The binder covered a surface of the YdhG-like domain-containing protein made mostly of strands and loops, where a group of aromatic side chains lay beside a more polar stretch bearing serines and a lysine.

Target sequence: MQKTDRSPDDYISSLDEERKKDMAMLDTLIMKHAPAETERVMWEGVFWGGSEQSIIGYGEMSYQRSDRQTVNWFLLGLASQKNYITVFVNVVEDKKYLTETYKDRLGKAKTGKSSISFKSPDDINMSVLEELIAHVFRLNAEQD

Starting design, a 63-residue minibinder: RVKKYTVEELKQMSVDELADYFRALKASGVDVRKFVSKMVEPLADHYGVSVSMFDMFLQDVLQ

Here is the predicted structure of the unmutated complex.
Amino acid sequence: MQKTDRSPDDYISSLDEERKKDMAMLDTLIMKHAPAETERVMWEGVFWGGSEQSIIGYGEMSYQRSDRQTVNWFLLGLASQKNYITVFVNVVEDKKYLTETYKDRLGKAKTGKSSISFKSPDDINMSVLEELIAHVFRLNAEQD
Amino acid sequence: RVKKYTVEELKQMSVDELADYFRALKASGVDVRKFVSKMVEPLADHYGVSVSMFDMFLQDVLQ
């Protein structure tokens, strides 16, 4: 997975009409809470152990591998997957992934440790998702 | 039936073996996400990937 020159707007425009509408709304919601200088970039390629993926990355974070190599990553991610829309959340607060803090309030979503997957925005509590997004950017600003 | 390995036994697998193992567990009726819920962080660390990347791998394998 690496940053590419493909614009996120072109990626969203390439999706089927129903998915395009949902992804455009979610992109707008994320950018509403992002500071003006927040990086918004495509991450694309074959990921570890998996298939080809395309993810809109928002902001920056890094983590250190067990071999002490630093890996760059996005703070938030938004992806259209085969069966789901997925929001990735790479934030820990009080030794918990932020997704774990919100999972019981999000509605009909499948949650991983750092991911929220749903078939449609209608299946989840969009006000709670917005609250989570705002929380991410608040925490990130406090660490700068 | 598919044996439920420990996290230390899973670390001995290649990524392809791990994918095949999780597919087999799912096919046998195991809730794989529940099974690995406490292993995600140590497995991600072992394989040198982020938790989000390991989570994406699980979504892809378990689809």
């Amino acid at each position: 997975m690496q940053k590419t020159d493909r614009s996120p707007d072109d990626y969203i425009s390439s999706l089927d009409e129903e998915r395009k509408k949902d992804m455009a709304m979610l992109d707008t919601l994320i950018m509403k809470h992002a500071p003006a200088e927040t990086e918004r970039v495509m991450w694309e390629g074959v990921f570890w152990g998996g298939s080809e993926q395309s993810i809109i990355g928002y902001g920056e974070m890094s983590y250190q591998r067990s071999d002490r190599q630093t890996v760059n990553w996005f703070l938030l991610g938004l992806a259209s997957q085969k069966n789901y829309i997925t929001v990735f959340v790479n934030v820990v607060e009080d030794k918990k992934y932020l997704t774990e803090t919100y999972k019981d309030r999000l509605g009909k979503a499948k949650t991983g440790k750092s991911s929220i997957s749903f078939k449609s925005p209608d299946d989840i509590n969009m006000s709670v998702l917005e609250e989570l997004i705002a929380h991410v950017f608040r925490l990130n600003a406090e660490q700068d | 039936r598919v044996k439920k390995y420990t996290v230390e036994e899973l670390k001995q697998m290649s990524v392809d073996e791990l994918a095949d193992y999780f597919r087999a567990l799912k096919a046998s009726g195991v809730d794989v996400r529940k099974f690995v819920s406490k292993m995600v962080e140590p497995l991600a660390d072992h394989y040198g990937v982020s938790v989000s990347m390991f989570d994406m791998f699980l979504q892809d394998v378990l689809q």

At the outset, the binder's helix 4 supplied most of the interface. Its M53, F54, M56 and F57 gathered around the target loop carrying F47 and W48, while its S52, D55, Q59 and D60 made hydrogen bonds to the target. Each round tested a mutation on the current lead, meaning the best design so far. All structures and outcomes here reflect how a predictive model saw the interface, and none was measured in a lab.

## Round 1: Y47F

With Y47F in helix 3, the design was expected to bind about as well as the start, which remained the current lead. Both rings rested against target W48, suggesting that the tyrosine hydroxyl added little. Binder Q59 also gained a hydrogen bond to target T86, without evident benefit.

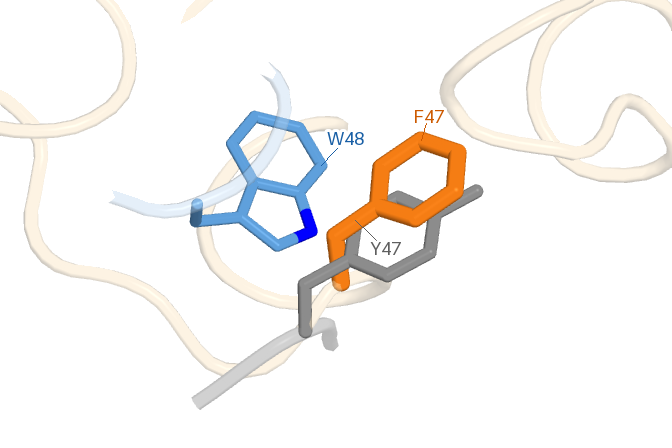
Binder mutation Y47F, with the old side chain in gray, the new one in orange and target W48 in blue. The close-ups each come from a single predicted structure, whose polar contacts are dashed; some don't hold up in repeat predictions, and the text doesn't count them.

## Round 2: V49M

V49M, in the loop before helix 4, left predicted binding essentially unchanged and was not kept. Valine had touched target W48, whereas the longer methionine reached target F47. Binder Y47, M53 and F54 lost contact with target W48, and binder M53 picked up target Y63. The hydrophobic packing seemed to have been rearranged for no net gain.

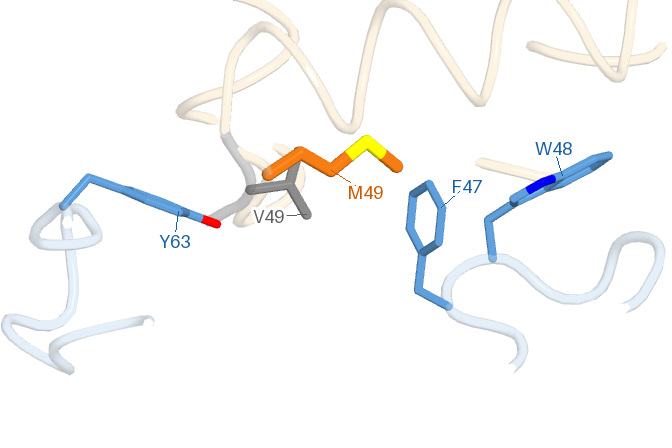
Binder mutation V49M with target F47, W48 and Y63.

## Round 3: M56D

The helix 4 mutation M56D was expected to give a weaker binder and was dropped. Methionine had nestled among target F47, Q53, I55 and F88, but the aspartate variant could not be placed reliably. A short, charged side chain probably could neither fill this largely hydrophobic pocket nor repay the cost of shedding its water.

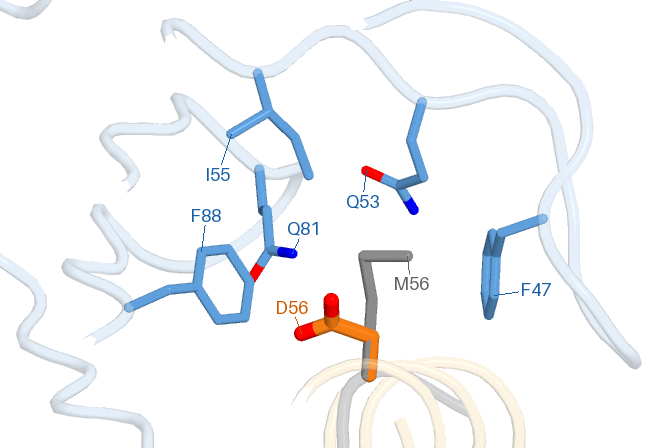
Binder mutation M56D, laid onto the earlier design's pose, with target F47, Q53, I55 and F88.

## Round 4: D45N

Neither a stronger nor a weaker binder was expected from D45N in helix 3, so aspartate stayed. Both side chains only grazed target S66, and the negative charge apparently mattered little at this edge of the interface.

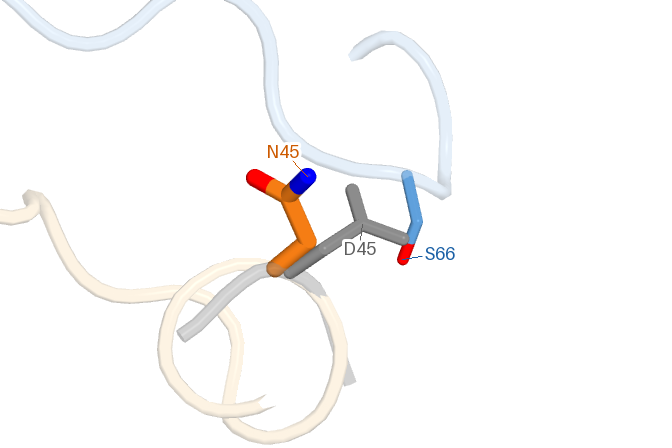
Binder mutation D45N with target S66.

## Round 5: S50P

S50P, in the loop leading into helix 4, was expected to make a stronger binder, and the variant became the current lead. Serine had contacted target Y63, while proline lay against both Y63 and W73. Elsewhere, binder E41 formed a salt bridge with target K113. Proline's nonpolar ring suits aromatic faces, and its restricted backbone may also have steadied the start of the helix.

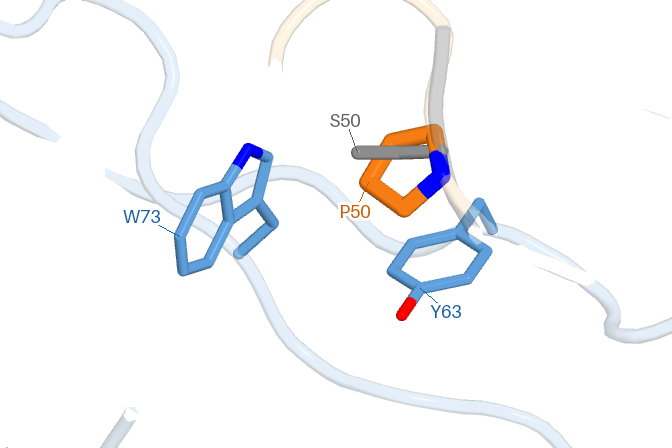
Binder mutation S50P with target Y63 and W73.

## Round 6: P50R

At the same loop position, P50R yielded a design expected to be a weaker binder than the current lead. Proline's fit against target Y63 and W73 gave way to an uncertain placement, so no new contacts could be assigned. The long, charged and flexible arginine was probably a poor substitute for a compact ring, and proline was retained.

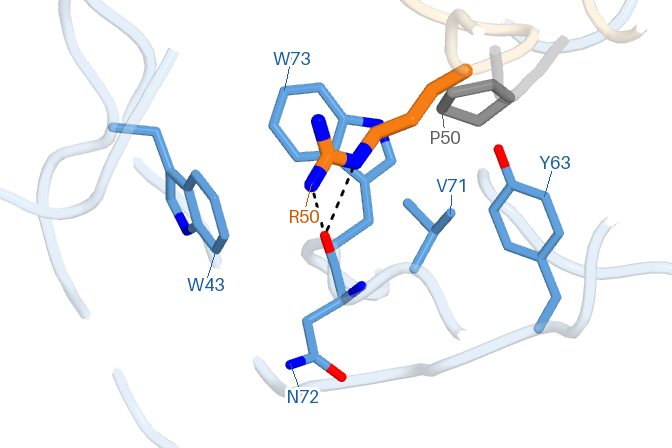
Binder mutation P50R with target W43, Y63, V71, N72 and W73.

## Round 7: F57N

A weaker binder was predicted for F57N in helix 4, and the mutation was set aside. Phenylalanine had covered target W48 and G49, whereas no dependable arrangement emerged for asparagine. A tryptophan next to a glycine offers a fairly flat surface, which a small polar amide would likely cover less well than a phenyl ring.

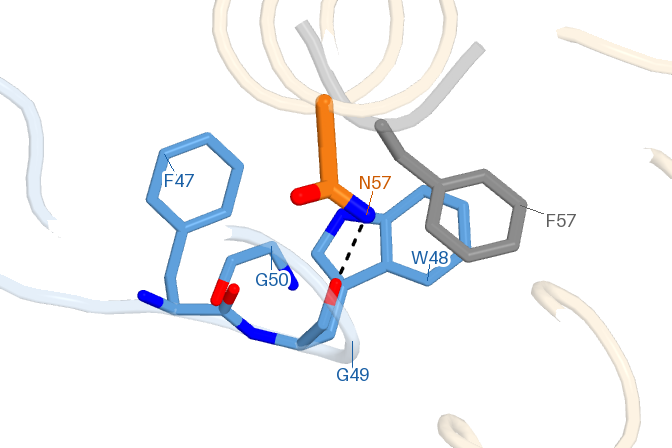
Binder mutation F57N with target F47, W48, G49 and G50.

## Round 8: S37F

The design carrying S37F in helix 3 was expected to be a stronger binder and took over as the current lead, with S50P still in place. Serine had scarcely reached target K113. Phenylalanine settled against both K113 and E100 of the target. Although these residues end in charged groups, their side chains have hydrocarbon stems, which plausibly gave the ring a surface to lie on.

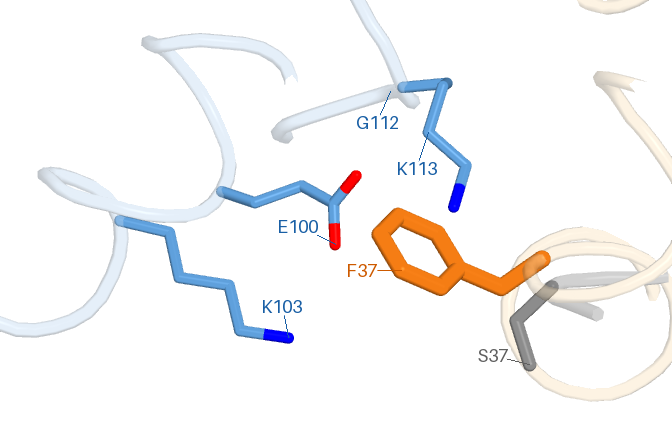
Binder mutation S37F with target E100, K103, G112 and K113.

## Round 9: Y47I

Y47I in helix 3 was expected to produce a much weaker binder and was discarded. Tyrosine had leaned on target W48, but the isoleucine variant had no well-defined position. Since phenylalanine had been tolerated here, the important feature appeared to be the aromatic ring. Isoleucine is hydrophobic too, but it is shorter, branches near the backbone and has no flat face.

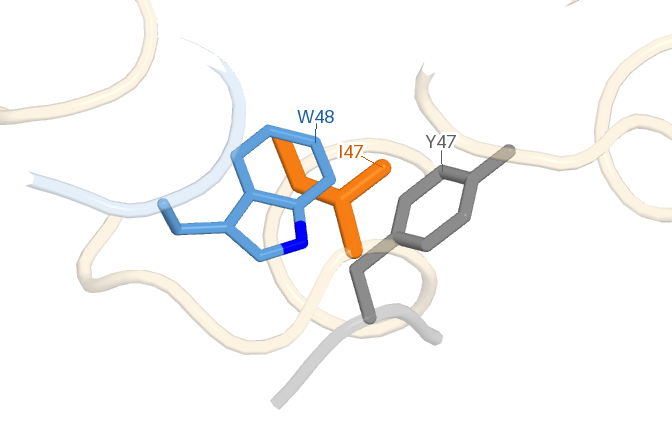
Binder mutation Y47I, laid onto the earlier design's pose, with target W48.

## Round 10: M56W

With M56W in helix 4, the expectation was a weaker binder, so methionine stayed. In the current lead it touched target F47, I55, W73 and F88. Tryptophan kept target F47 and F88, lost I55 and W73, reached A79 and Q81, and hydrogen-bonded to Q53. Binder D55 gained contacts with target K113 and S114, while binder D60 lost its hydrogen bond to the backbone of target S51. The rigid indole may have fitted the pocket less well than a flexible methionine, despite its new neighbours.

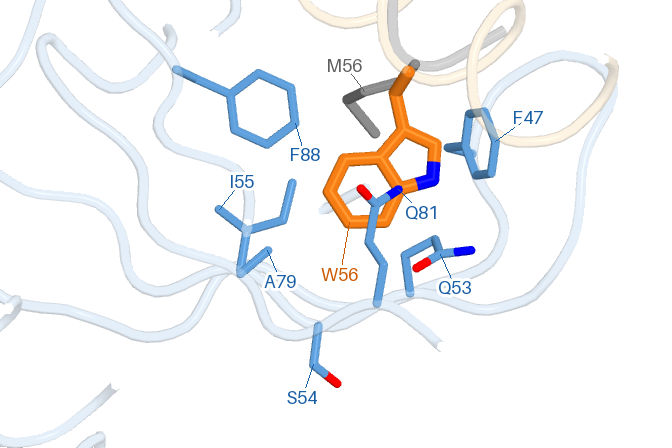
Binder mutation M56W with target F47, Q53, I55, A79, Q81 and F88.

## Round 11: P50V

The loop mutation P50V was predicted to give a weaker binder and was not carried forward. Valine met target Y63 and W73 just as proline had, so the direct contacts did not explain the result. Nearby, binder S52 lost its packing with target F88, and binder M53 with target F47 and W48, although hydrogen bonds appeared to target R65 and S114. Proline's advantage may therefore have lain partly in how it positioned helix 4.

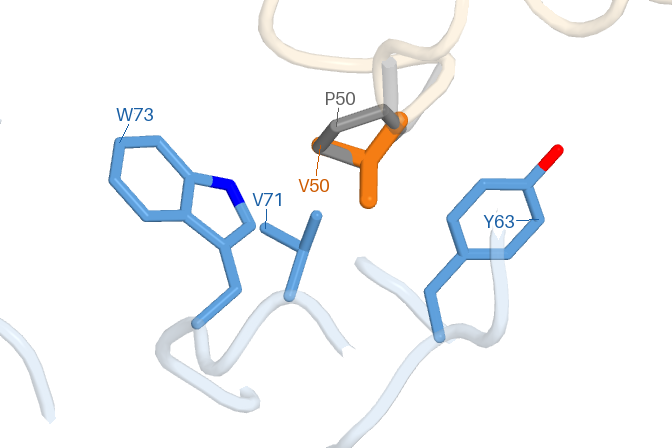
Binder mutation P50V with target Y63, V71 and W73.

## Round 12: F37Y

F37Y in helix 3 was expected to give a comparable binder, leaving the current lead in place. Tyrosine still lay against target K113 and made a hydrogen bond to target E100 where phenylalanine had simply packed. Binder V51 gained contact with target S114 as binder S52 lost its backbone hydrogen bond to that residue. These changes may have cancelled, and exposed hydrogen bonds often add little because water competes for them.

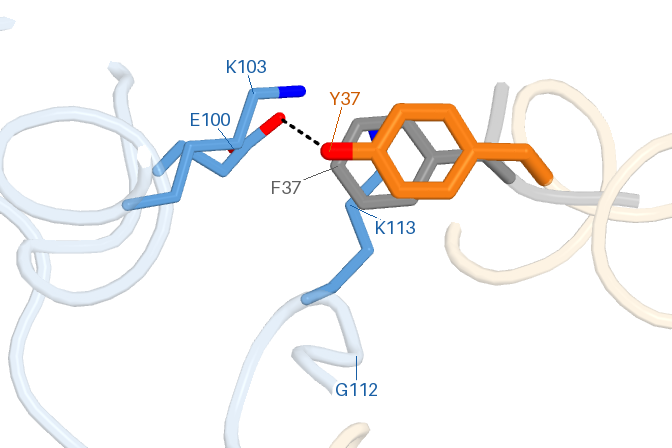
Binder mutation F37Y with target E100, K103, G112 and K113.

## Round 13: R33M

Predicted binding held roughly level with R33M in helix 3, and the mutation was not adopted. Arginine had made no lasting contact with the target, and methionine only brushed target T111 and G112, presumably too lightly to matter.

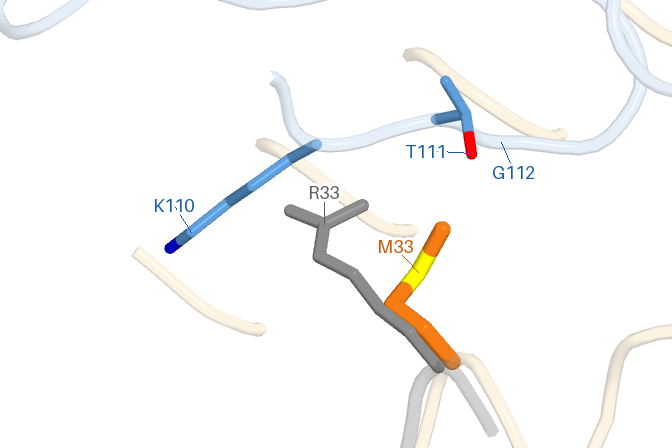
Binder mutation R33M with target K110, T111 and G112.

## Round 14: F57V

The helix 4 variant F57V was expected to be a far weaker binder, and phenylalanine was kept. The ring had spanned target W48 and G49, whereas valine touched target F47 and W48. Binder S52 lost contact with target F88, while binder D55 and Q63 gained contacts with target S114 and K82, respectively. These shifts did not readily explain so large a drop, but together with F57N the result suggested a need for a broad aromatic side chain.

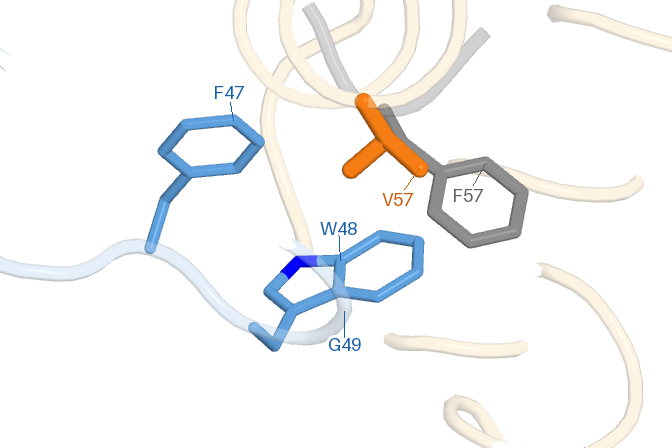
Binder mutation F57V with target F47, W48 and G49.

## Round 15: Q59D

A binder of similar strength was expected from Q59D in helix 4, so glutamine remained. It had hydrogen-bonded to target Q81, T86 and S117, while the shorter aspartate only skimmed target Y84 and S117. Binder D55 gained contact with target K113. Either that compensated, or the glutamine's hydrogen bonds had been worth little more than bonds to water.

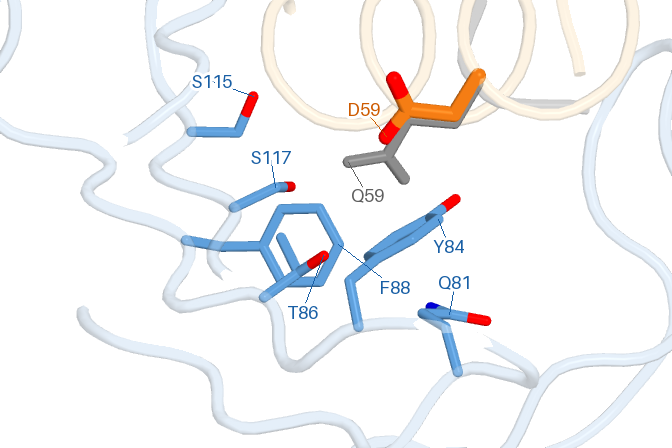
Binder mutation Q59D with target Q81, Y84, T86 and S117.

## Round 16: F37I

F37I in helix 3 led to a design expected to be a weaker binder, and the current lead stood. Phenylalanine had rested on target E100 and K113, but isoleucine lost E100 and hardly reached K113, much like the original serine. With tyrosine tolerated, the position seemed to reward the reach and flat face of a ring more than hydrophobicity alone.

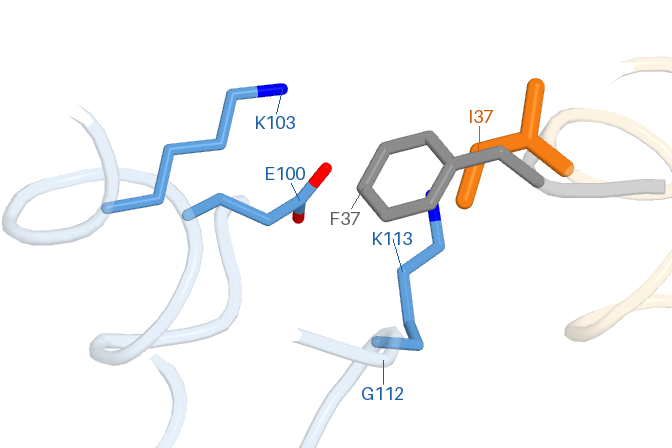
Binder mutation F37I with target E100, K103, G112 and K113.

## Round 17: R33W

With R33W in helix 3, the design was expected to be a stronger binder and became the current lead. Where arginine had found no steady partner, tryptophan lay against target G112, and binder F37 gained a backbone hydrogen bond with target K113. Glycine leaves the backbone accessible, and the broad indole could probably cover it in a way that neither arginine nor methionine had.

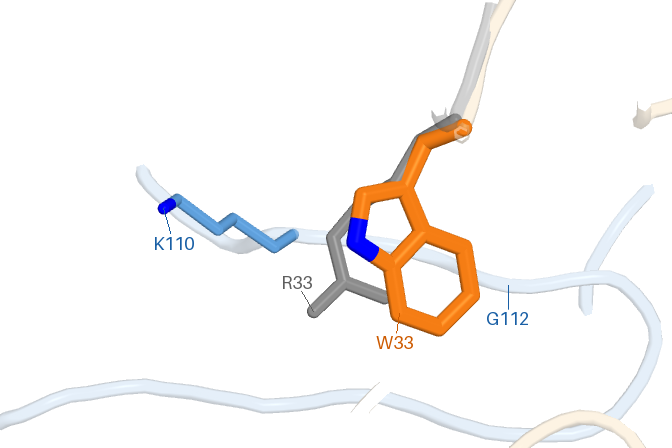
Binder mutation R33W with target K110 and G112.

## The final design

The best design overall combined S50P, S37F and R33W. It was expected to be a much stronger binder than the start, and its interface was predicted with confidence.

Final sequence: RVKKYTVEELKQMSVDELADYFRALKASGVDVWKFVFKMVEPLADHYGVPVSMFDMFLQDVLQ

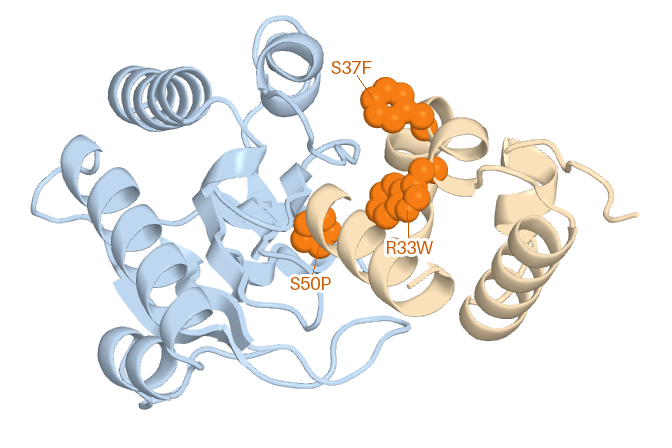
The whole final complex, with the target in pale blue, the binder in pale orange and the side chains changed by R33W, S37F and S50P as orange spheres.

## What this target wanted from a binder

The predictions favored aromatic rings at binder positions 47 and 57, against target W48, and a flexible, hydrophobic methionine at binder position 56, among target F47, I55 and F88. In the binder loop, proline did best at position 50, beside target Y63 and W73. Rings on helix 3 extended the interface, with phenylalanine or tyrosine at binder position 37 meeting target E100 and K113, and tryptophan at binder position 33 covering target G112.

Binder S52, D55 and D60 supplied hydrogen bonds, E41 a salt bridge, and V51, M53 and F54 further packing, but none was mutated, so their importance remained untested. The mutations tried at binder positions 45, 49 and 59 made little predicted difference.

The predictions disfavored replacing the rings at binder positions 37, 47 and 57 with branched aliphatic side chains, as well as asparagine at 57, arginine or valine at 50, and aspartate or tryptophan at 56. Hydrophobicity alone was not enough at these positions, where the favored side chains also appeared to match the shape of the target surface.